A nanobody against a coenzyme Q-binding START domain protein

A tryptophan ends the target chain, offering a broad indole ring just beyond a helix rich in arginine and lysine. This tail and a neighboring helical stretch form the site considered here, on a coenzyme Q-binding protein COQ10 START domain-containing protein from Bacteroidota. The binder is a nanobody of 125 residues. Every structure and every change in binding described here comes from computation, and none from experiment.

Target sequence: MSQFFYQCTVGLPVDTIDLYQWLTSLSEADYQRFSSGHRAIGLCRTEDGEGMINVESIGGNLLVQHYTIVQKDRTALKLVSPRTDAYLFHLLKMKVGVEWRMSIRYRDEESCLFTCEIGVSYPNELLAMASRFVAGPYFISRHLNEEAPRFAQDIERKFRNW

Starting nanobody: QVQLQESGGGLVQAGGSLRLSCAASGRTFSIIKIGWFRKAPGKEREFVAAILWLSGYSYYADSVKGRFAFSRDNAKNTVYLQMNSLKPEDTAVYYCVAKGFGGYDTNPGDNVKYWGQGTQVTVSS

Predicted complex (target, then binder):
Amino acid sequence: MSQFFYQCTVGLPVDTIDLYQWLTSLSEADYQRFSSGHRAIGLCRTEDGEGMINVESIGGNLLVQHYTIVQKDRTALKLVSPRTDAYLFHLLKMKVGVEWRMSIRYRDEESCLFTCEIGVSYPNELLAMASRFVAGPYFISRHLNEEAPRFAQDIERKFRNW
Amino acid sequence: QVQLQESGGGLVQAGGSLRLSCAASGRTFSIIKIGWFRKAPGKEREFVAAILWLSGYSYYADSVKGRFAFSRDNAKNTVYLQMNSLKPEDTAVYYCVAKGFGGYDTNPGDNVKYWGQGTQVTVSS
């Protein structure tokens, strides 16, 4: 599993934020503002509980994540999409595993540390190597570095004081 | 839109208790948090306490920690602020305020605030 993370400070006390409410209240317009590659987002119901479908383009490849929300804490989220649809150059369809984690932790009385993590799993080693050959990790990391600071900014704006 | 109806204010002797209520109606699904602010004559409005709408987690100003406590009745979309061990310096008009996600016509990411009418709390010495 390839792992990518972003971390920054949010200028709010950890006790004033609800990450689960933030995630489940995102509009499609919000989602599209976080990255030029973001297309669509929607809450749904799965066999395993509450889920979310995200559509985005990374490095010219279209992804449709079918998330189940498996950790729904105020301070920590985990979403898993073990059968994400990936459309490579609109020619090759494949499945990839995706994990999406977000958390906040106490930093001081006026701020918290925000972490956003993405894990990607490929069906086999050949596809994992092919991904590295076409700079897949670079594009994933670049995308995370674009979107995650904007997640943090949106959290701060929505939960900041009155 | 969200509407707030406050109640529970009044006159009490020092050391006594009151329970404030704030009933929310309208687009309550858009509420991020409900809070109480108070305004005493000659002083600026100050934060008292807040409750996060979805989780129910609450947090308090230092001046009221340990004396004030939130509770809620989700069926009635109502939050309560139990105020114990009241002091003359708690005397103020208490305002319920809701902060919610913006609607269709607001700027992306902007939040909207809804204020109650205020309820007087008077603590005699």
């Amino acid at each position: 599993m390839s792992q990518f993370f972003y971390q920054c400070t949010v200028g709010l006390p950890v006790d004033t934020i609800d990450l689960y409410q933030w995630l489940t209240s995102l509009s499609e317009a919000d989602y599209q503002r976080f990255s030029s590659g973001h297309r669509a987002i929607g809450l749904c119901r799965t066999e395993d509980g509450e889920g979310m479908i995200n559509v985005e383009s990374i490095g010219g490849n279209l992804l449709v994540q079918h998330y189940t929300i498996v950790q729904k804490d105020r301070t920590a989220l985990k979403l898993v999409s073990p059968r994400t649809d990936a459309y490579l150059f609109h020619l090759l369809k494949m499945k990839v595993g995706v994990e999406w984690r977000m958390s906040i932790r106490y930093r001081d009385e006026e701020s918290c540390l925000f972490t956003c993590e993405i894990g990607v799993s490929y069906p086999n080693e050949l596809l994992a190597m092919a991904s590295r050959f076409v700079a897949g990790p670079y594009f994933i990391s670049r995308h995370l570095n674009e979107e995650a600071p904007r997640f943090a900014q949106d959290i701060e704006r929505k939960f900041r004081n009155w | 839109q969200v509407q707030l109806q406050e109640s529970g204010g009044g006159l009490v002797q020092a050391g006594g208790s009151l329970r404030l209520s704030c009933a929310a109606s309208g687009r309550t699904f858009s509420i991020i948090k409900i809070g109480w602010f108070r305004k005493a004559p000659g002083k600026e409005r100050e934060f008292v306490a807040a409750i996060l709408w979805l989780s129910g987690y609450s947090y308090y100003a230092d001046s009221v920690k340990g004396r004030f406590a939130f509770s809620r009745d989700n069926a009635k979309n109502t939050v309560y602020l139990q105020m114990n061990s009241l002091k003359p310096e708690d005397t103020a008009v208490y305002y319920c305020v809701a902060k919610g996600f913006g609607g269709y016509d607001t700027n992306p990411g902007d939040n909207v605030k809804y204020w109650g009418q205020g309820t007087q709390v008077t603590v005699s010495s």

Numbering runs sequentially along each chain, with no antibody scheme. In the starting model, binder residues Lys33, Phe37, Val97, Lys99 and Lys113 surround the target's Trp162, while the lysines also hydrogen-bond to the backbone of the tail. Of the binder's three loops, CDR1 meets target Gln21 and Phe159, CDR2 covers the stretch from target Asp15 to Gln21, and CDR3 reaches target Arg157 and Lys158. Each mutant is made from the parent, the best design up to that point, and compared with it. Only a predicted gain replaces the parent.

The first mutant carries phenylalanine in place of Ile32 in CDR1 and leucine in place of Gly109 in CDR3. The predicted verdict is a loss. Ile32 rests on target Phe159, and the aromatic ring extends that contact to Lys158. Gly109 grazes target Asp30, Asp154, Arg157 and Lys158, whereas leucine finds no lasting partner. A greasy side chain may suit those charged surroundings poorly, but either mutation could be responsible.

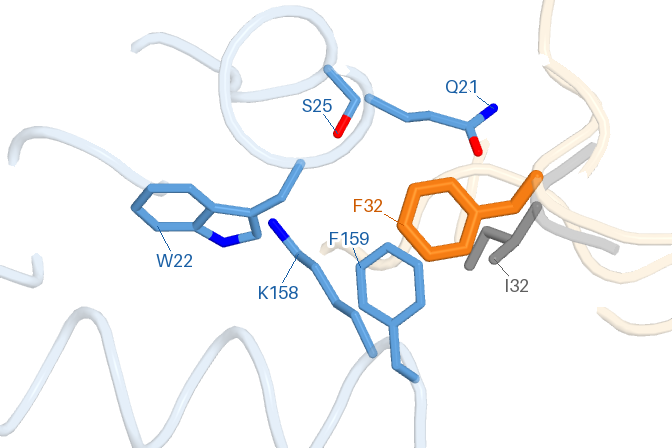
Phenylalanine in place of Ile32 near target Gln21, Lys158 and Phe159, with the old side chain gray, the new one orange and the target's residues blue. Only one of the repeated predictions is pictured each time, with dashes for its possible hydrogen bonds; the description keeps to bonds found in a majority of the models.

Introducing leucine in place of Ile32 and valine in place of Leu52 in CDR2 sharply decreases the predicted affinity. In the parent, Ile32 meets target Phe159, and Leu52 lies against target Thr16 and Arg74. The mutant cannot be placed reliably on the target. Valine, shorter and branched close to the backbone, may fail to span the gap that leucine fills.

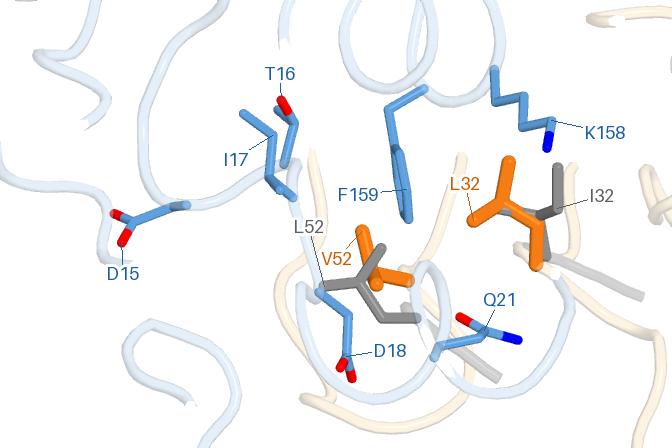
Valine in place of Leu52 and leucine in place of Ile32, with target Thr16, Gln21 and Phe159.

Introduced into CDR3, leucine in place of Phe101 gives an improved computed affinity. The phenyl ring lies across target Gln21, Ser25 and Lys158; leucine keeps only Lys158. Elsewhere, binder Ser55 gains a hydrogen bond to target Asp18. A smaller side chain may let the binder settle better on this polar surface while still covering the lysine's hydrocarbon stem. Leu101 is carried forward.

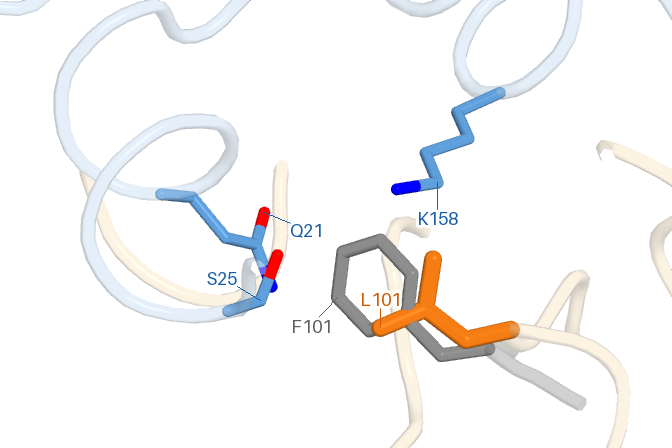
Leucine in place of Phe101, with target Gln21, Ser25 and Lys158.

Serine in place of Tyr57 in CDR2, with glycine in place of Lys99 in CDR3, is predicted to be a severe impairment. In the parent, Tyr57 hydrogen-bonds to target Asp15 and leans on Arg74, while Lys99 lies against target Trp162 and bonds to the tail's backbone. The mutant yields no dependable model of the complex. Both mutations remove substantial side chains, and this result alone cannot separate them.

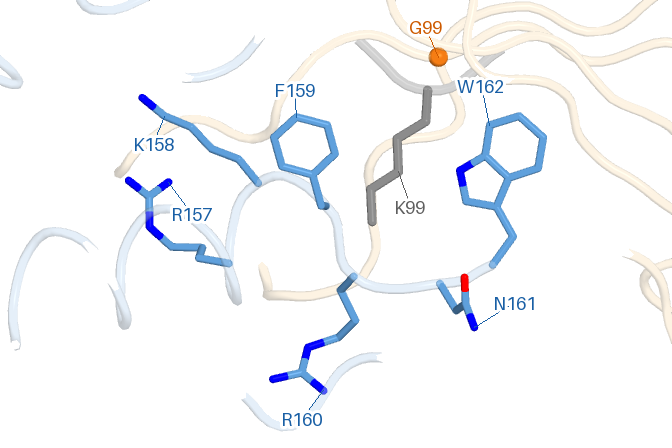
Glycine in place of Lys99, with the target's tail from Arg157 to Trp162.

It seems from the prediction that serine in place of Tyr57, paired with proline in place of Asn111 in CDR3, is favorable to binding. Serine loses target Asp15 and only brushes Arg74, and the bond newly gained by binder Ser55 disappears. Proline trades the asparagine's hydrogen bonds to the backbone of target Arg157 and Lys158 for close contact with both residues, and binder Asp110 gains a salt bridge to Arg157. Proline may brace the loop for that pairing. Both mutations enter the parent, and since Ser57 is tolerated here, Gly99 becomes the likelier cause of the preceding loss.

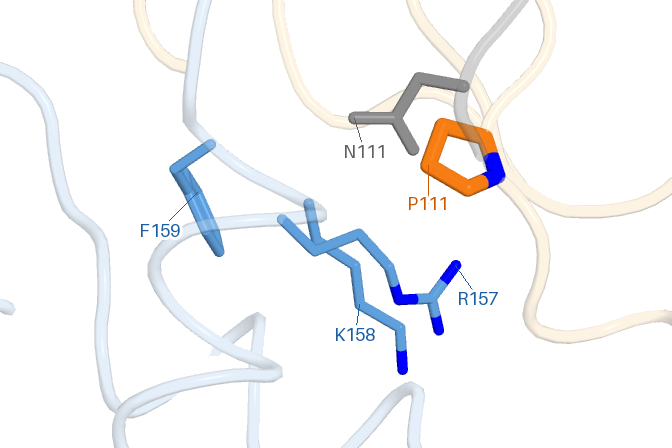
Proline in place of Asn111, with target Arg157, Lys158 and Phe159.

For arginine in place of Lys113 in CDR3, the computed verdict is neutral. Either residue lies against target Trp162 and hydrogen-bonds to its backbone. A long stem with a positive tip is common to both, which probably explains the equivalence. The parent keeps lysine.

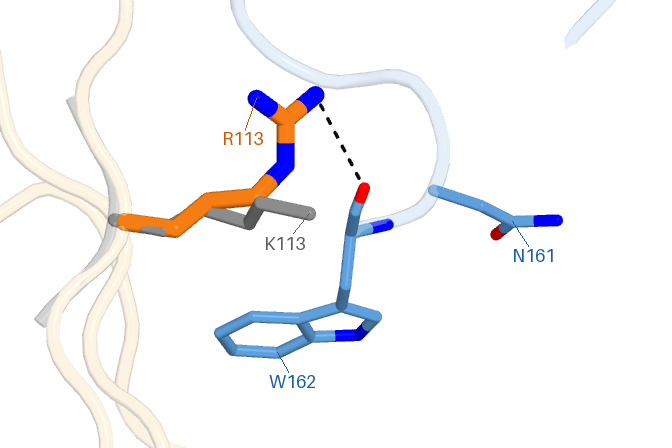
Arginine in place of Lys113, with target Asn161 and Trp162.

Introducing methionine in place of Leu54 in CDR2 leaves the predicted affinity essentially unchanged. Methionine covers target Tyr20 and Gln21 just as leucine does, suggesting that this patch accepts a flexible hydrophobic chain as readily as a branched one.

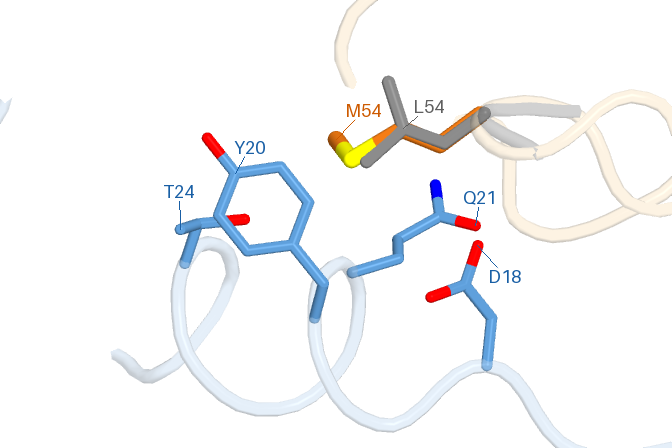
Methionine in place of Leu54, with target Tyr20 and Gln21.

With glycine in place of Asn107 in CDR3, the modelled affinity is conserved. Neither residue holds a steady contact with the target. Binder Lys113 loses its hydrogen bond to the backbone of target Trp162 at no evident cost, so that bond appears to contribute little.

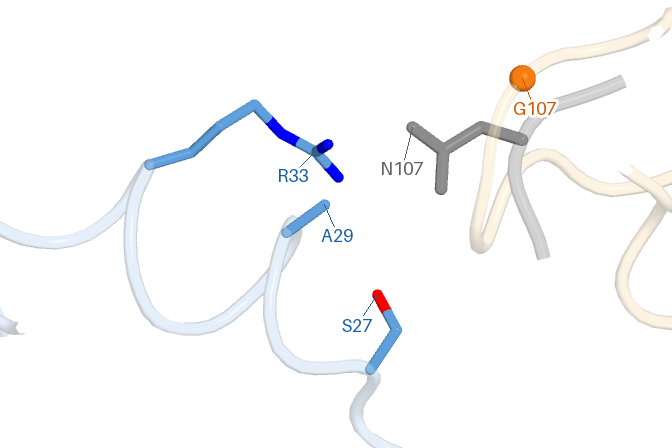
Glycine in place of Asn107, with target Ser27, Ala29 and Arg33.

Proline in place of Leu52 and tyrosine in place of Trp53, neighbors in CDR2, amount to a large predicted impairment. Leu52 in the parent nestles against target Thr16, Arg74 and Phe159, whereas proline merely skims Asp15. The faint contact of Trp53 with target Gln21 vanishes. Binder Leu54 also loses target Tyr20, and binder Ser55 loses Asp18 and Arg74. New contacts, from binder Ser57 to target Asp15 and binder Tyr104 to target Gly42, do not compensate. The pair probably reshapes the loop.

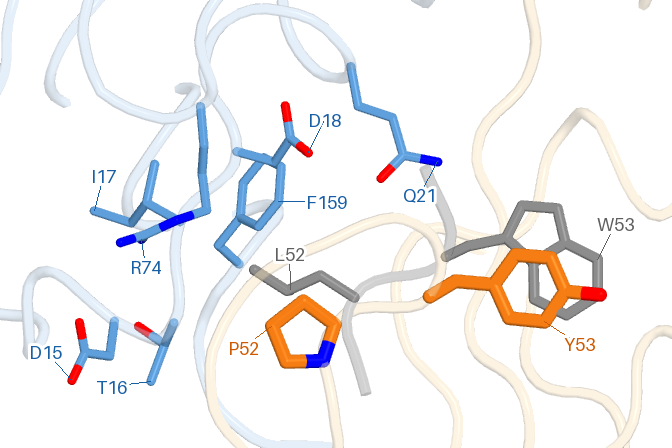
Proline in place of Leu52 and tyrosine in place of Trp53, with target Asp15, Thr16, Gln21, Arg74 and Phe159.

It appears that methionine in place of Leu54, combined with arginine in place of Lys113, is inconsequential for predicted binding. Methionine again covers target Tyr20 and Gln21, and arginine retains its hold on target Trp162. The two conservative mutations offer no more together than apart.

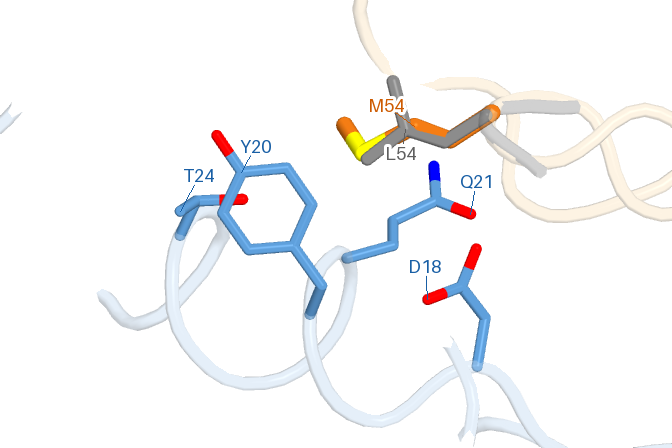
Methionine in place of Leu54, with target Asp18, Tyr20 and Gln21.

Arginine in place of Lys33 in CDR1, with glycine in place of Asn107, receives a neutral verdict in the calculation. Like lysine, arginine lies on target Trp162 and bonds to the backbone of Phe159, and its broader tip adds the backbones of Thr16 and Arg160. Gly107 comes just within reach of target Ser27 and Arg33, while binder Leu52 loses target Phe159. The added hydrogen bonds bring no net benefit, perhaps because that loss offsets them.

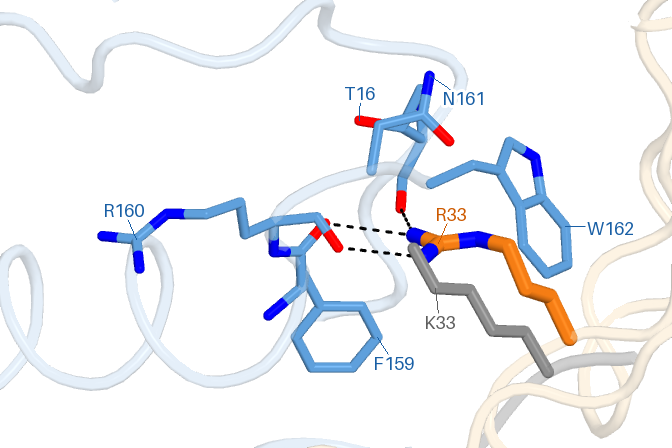
Arginine in place of binder Lys33, with target Thr16, Phe159, Arg160 and Trp162.

Introducing alanine in place of Lys33 and tyrosine in place of Lys99 greatly decreases the expected affinity. Both lysines flank target Trp162 in the parent and donate hydrogen bonds to the tail's backbone. The mutant has no trustworthy bound structure. Alanine may leave a gap beside the indole, or tyrosine may crowd it, and the two possibilities cannot be told apart.

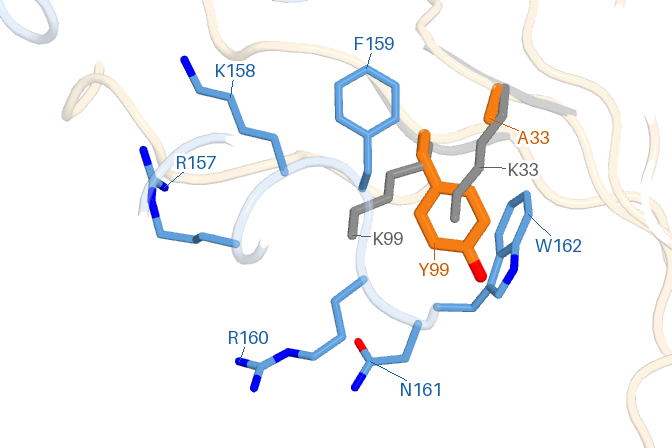
Tyrosine in place of Lys99 and alanine in place of Lys33, overlaid on the parent's pose beside target residues Arg157 to Trp162.

With tyrosine in place of Ile32 and glutamate in place of Gly109, the predicted affinity is badly compromised. Tyrosine keeps target Phe159, adds Gln21 and Lys158, and hydrogen-bonds to the Lys158 backbone. Glutamate, however, only grazes target Arg157; binder Asp110 loses its salt bridge to that arginine, and binder Leu52 loses Phe159. A second acid next to Asp110 may disturb the loop. As in the first mutant, an aromatic residue at 32 accompanies a side chain at 109, so the cause remains ambiguous.

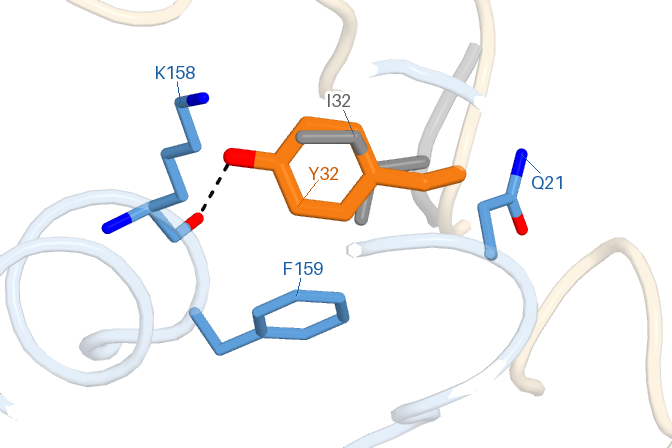
Tyrosine in place of Ile32, with target Gln21, Lys158 and Phe159.

Arginine in place of Gly35 in CDR1, with glutamate in place of Asp110 in CDR3, is a major impairment by computation. In the parent, Gly35 sits at the edge of target Trp162, and Asp110 pairs with target Arg157. No convincing complex emerges for the mutant. Arginine could intrude on the space the indole needs, although the longer acid might also misalign the salt bridge.

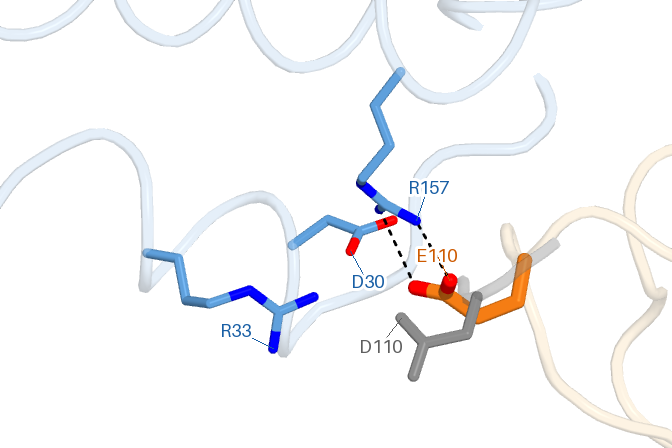
Glutamate in place of Asp110, with target Asp30, Arg33 and Arg157.

Proline in place of Ala50 in CDR2 seems, in the model, strongly unfavorable to binding. Both residues make only glancing contact with target Trp162, so the local contacts do not explain the result. Binder Ser55 loses its backbone hydrogen bond to target Asp18, and target Asn161 exchanges binder Lys99 for Lys33 as a partner. Proline, which lacks an amide hydrogen, may distort the strand leading into the loop.

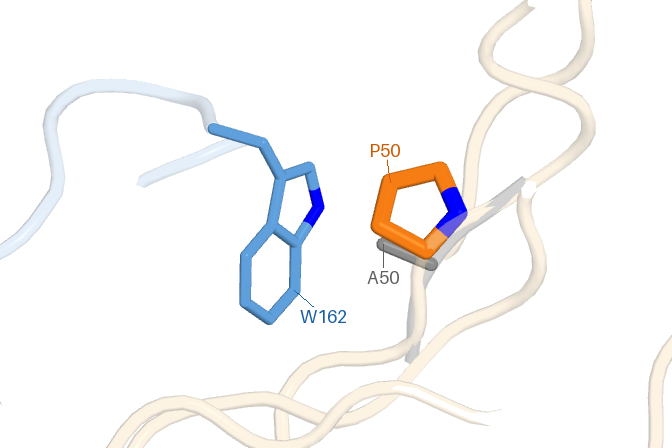
Proline in place of Ala50, with target Trp162.

For isoleucine in place of both Leu54 in CDR2 and Val97 in CDR3, the predicted verdict is neutral. Ile54 preserves the contacts with target Tyr20 and Gln21, and Ile97 still meets target Trp162. Both sites apparently accommodate small changes in hydrophobic shape.

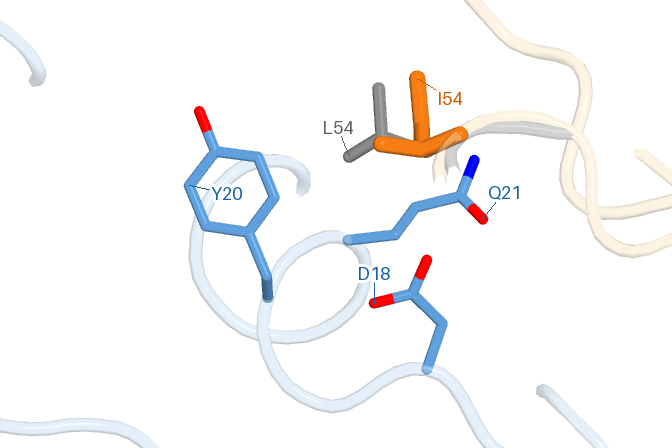
Isoleucine in place of Leu54, with target Asp18, Tyr20 and Gln21.

Introducing leucine in place of Ile32 and serine in place of Thr106 in CDR3 increases the computed affinity. Leucine keeps target Phe159 and extends to Gln21 and Lys158, while neither residue at 106 engages the target steadily. Binder Lys99 gives up its bond to the backbone of target Asn161. Leucine's wider reach without aromatic bulk is the plausible source of the gain, though it is not tested alone. Both mutations are carried forward. The result also points to Val52 as the cause of the earlier loss with Leu32, albeit in a different parent.

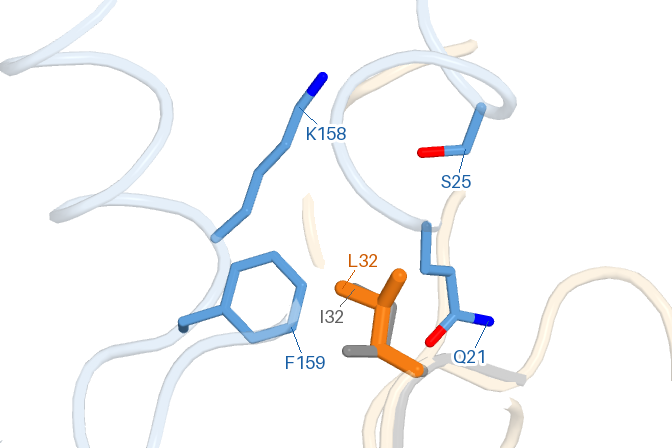
Leucine in place of Ile32, with target Gln21, Lys158 and Phe159.

Introduced into this parent, leucine in place of Lys99 gives a predicted affinity that is conserved. Leucine stays against target Trp162 but cannot make the lysine's hydrogen bonds to the backbone of Lys158 and Arg160, and binder Leu52 loses target Phe159. Set beside the mutants containing glycine or tyrosine here, this suggests that aliphatic cover for the indole matters more than charge. The parent keeps lysine.

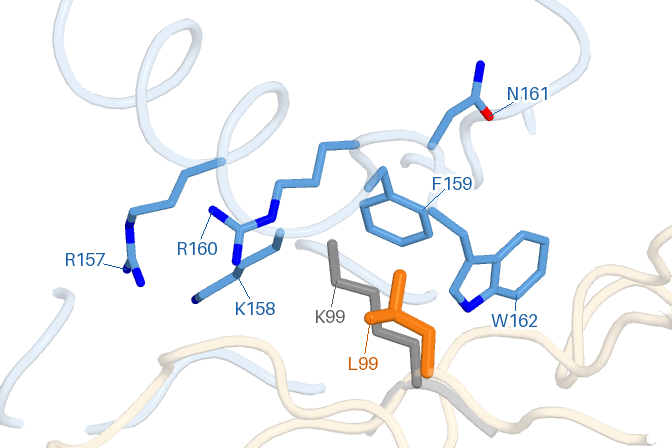
Leucine in place of Lys99, with target Lys158, Arg160 and Trp162.

The best design overall carries Leu32, Ser57, Leu101, Ser106 and Pro111. It is predicted to bind far better than the starting nanobody, and its interface is modelled with confidence.

Final nanobody: QVQLQESGGGLVQAGGSLRLSCAASGRTFSILKIGWFRKAPGKEREFVAAILWLSGSSYYADSVKGRFAFSRDNAKNTVYLQMNSLKPEDTAVYYCVAKGLGGYDSNPGDPVKYWGQGTQVTVSS

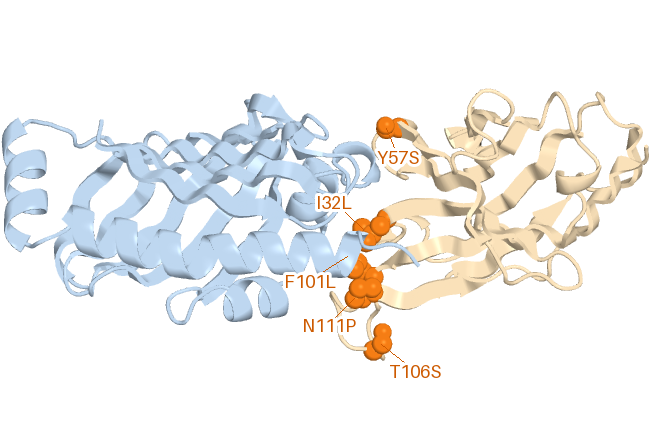
The final complex, with the target pale blue, the binder pale orange and the side chains that differ from the start as orange spheres.

Against this target, the predictions favor a snug enclosure for Trp162, built from the binder's framework residues Phe37 and Phe47, valine or isoleucine at 97, lysine or arginine at 33 and 113, and lysine or leucine at 99. Medium aliphatic side chains suit the adjoining surface: leucine at 32 against target Phe159, at 52 against Thr16 and Arg74, and at 101 against Lys158, with leucine, methionine or isoleucine at 54 over Tyr20 and Gln21. Target Arg157 is best served by the binder's run of Gly109, Asp110 and Pro111, which supplies a backbone hydrogen bond, a salt bridge and close packing. Binder positions 57, 106 and 107 appear less demanding.

The clearest thing to avoid is proline at binder position 50. On the weaker evidence of paired mutations, the predictions also disfavor shortening Leu52, stripping the side chain from 33 or 99, adding bulk at 35, 99 or 109, and placing an aromatic ring at 32. Throughout, a side chain's fit appears to be a better guide than how many target residues it touches.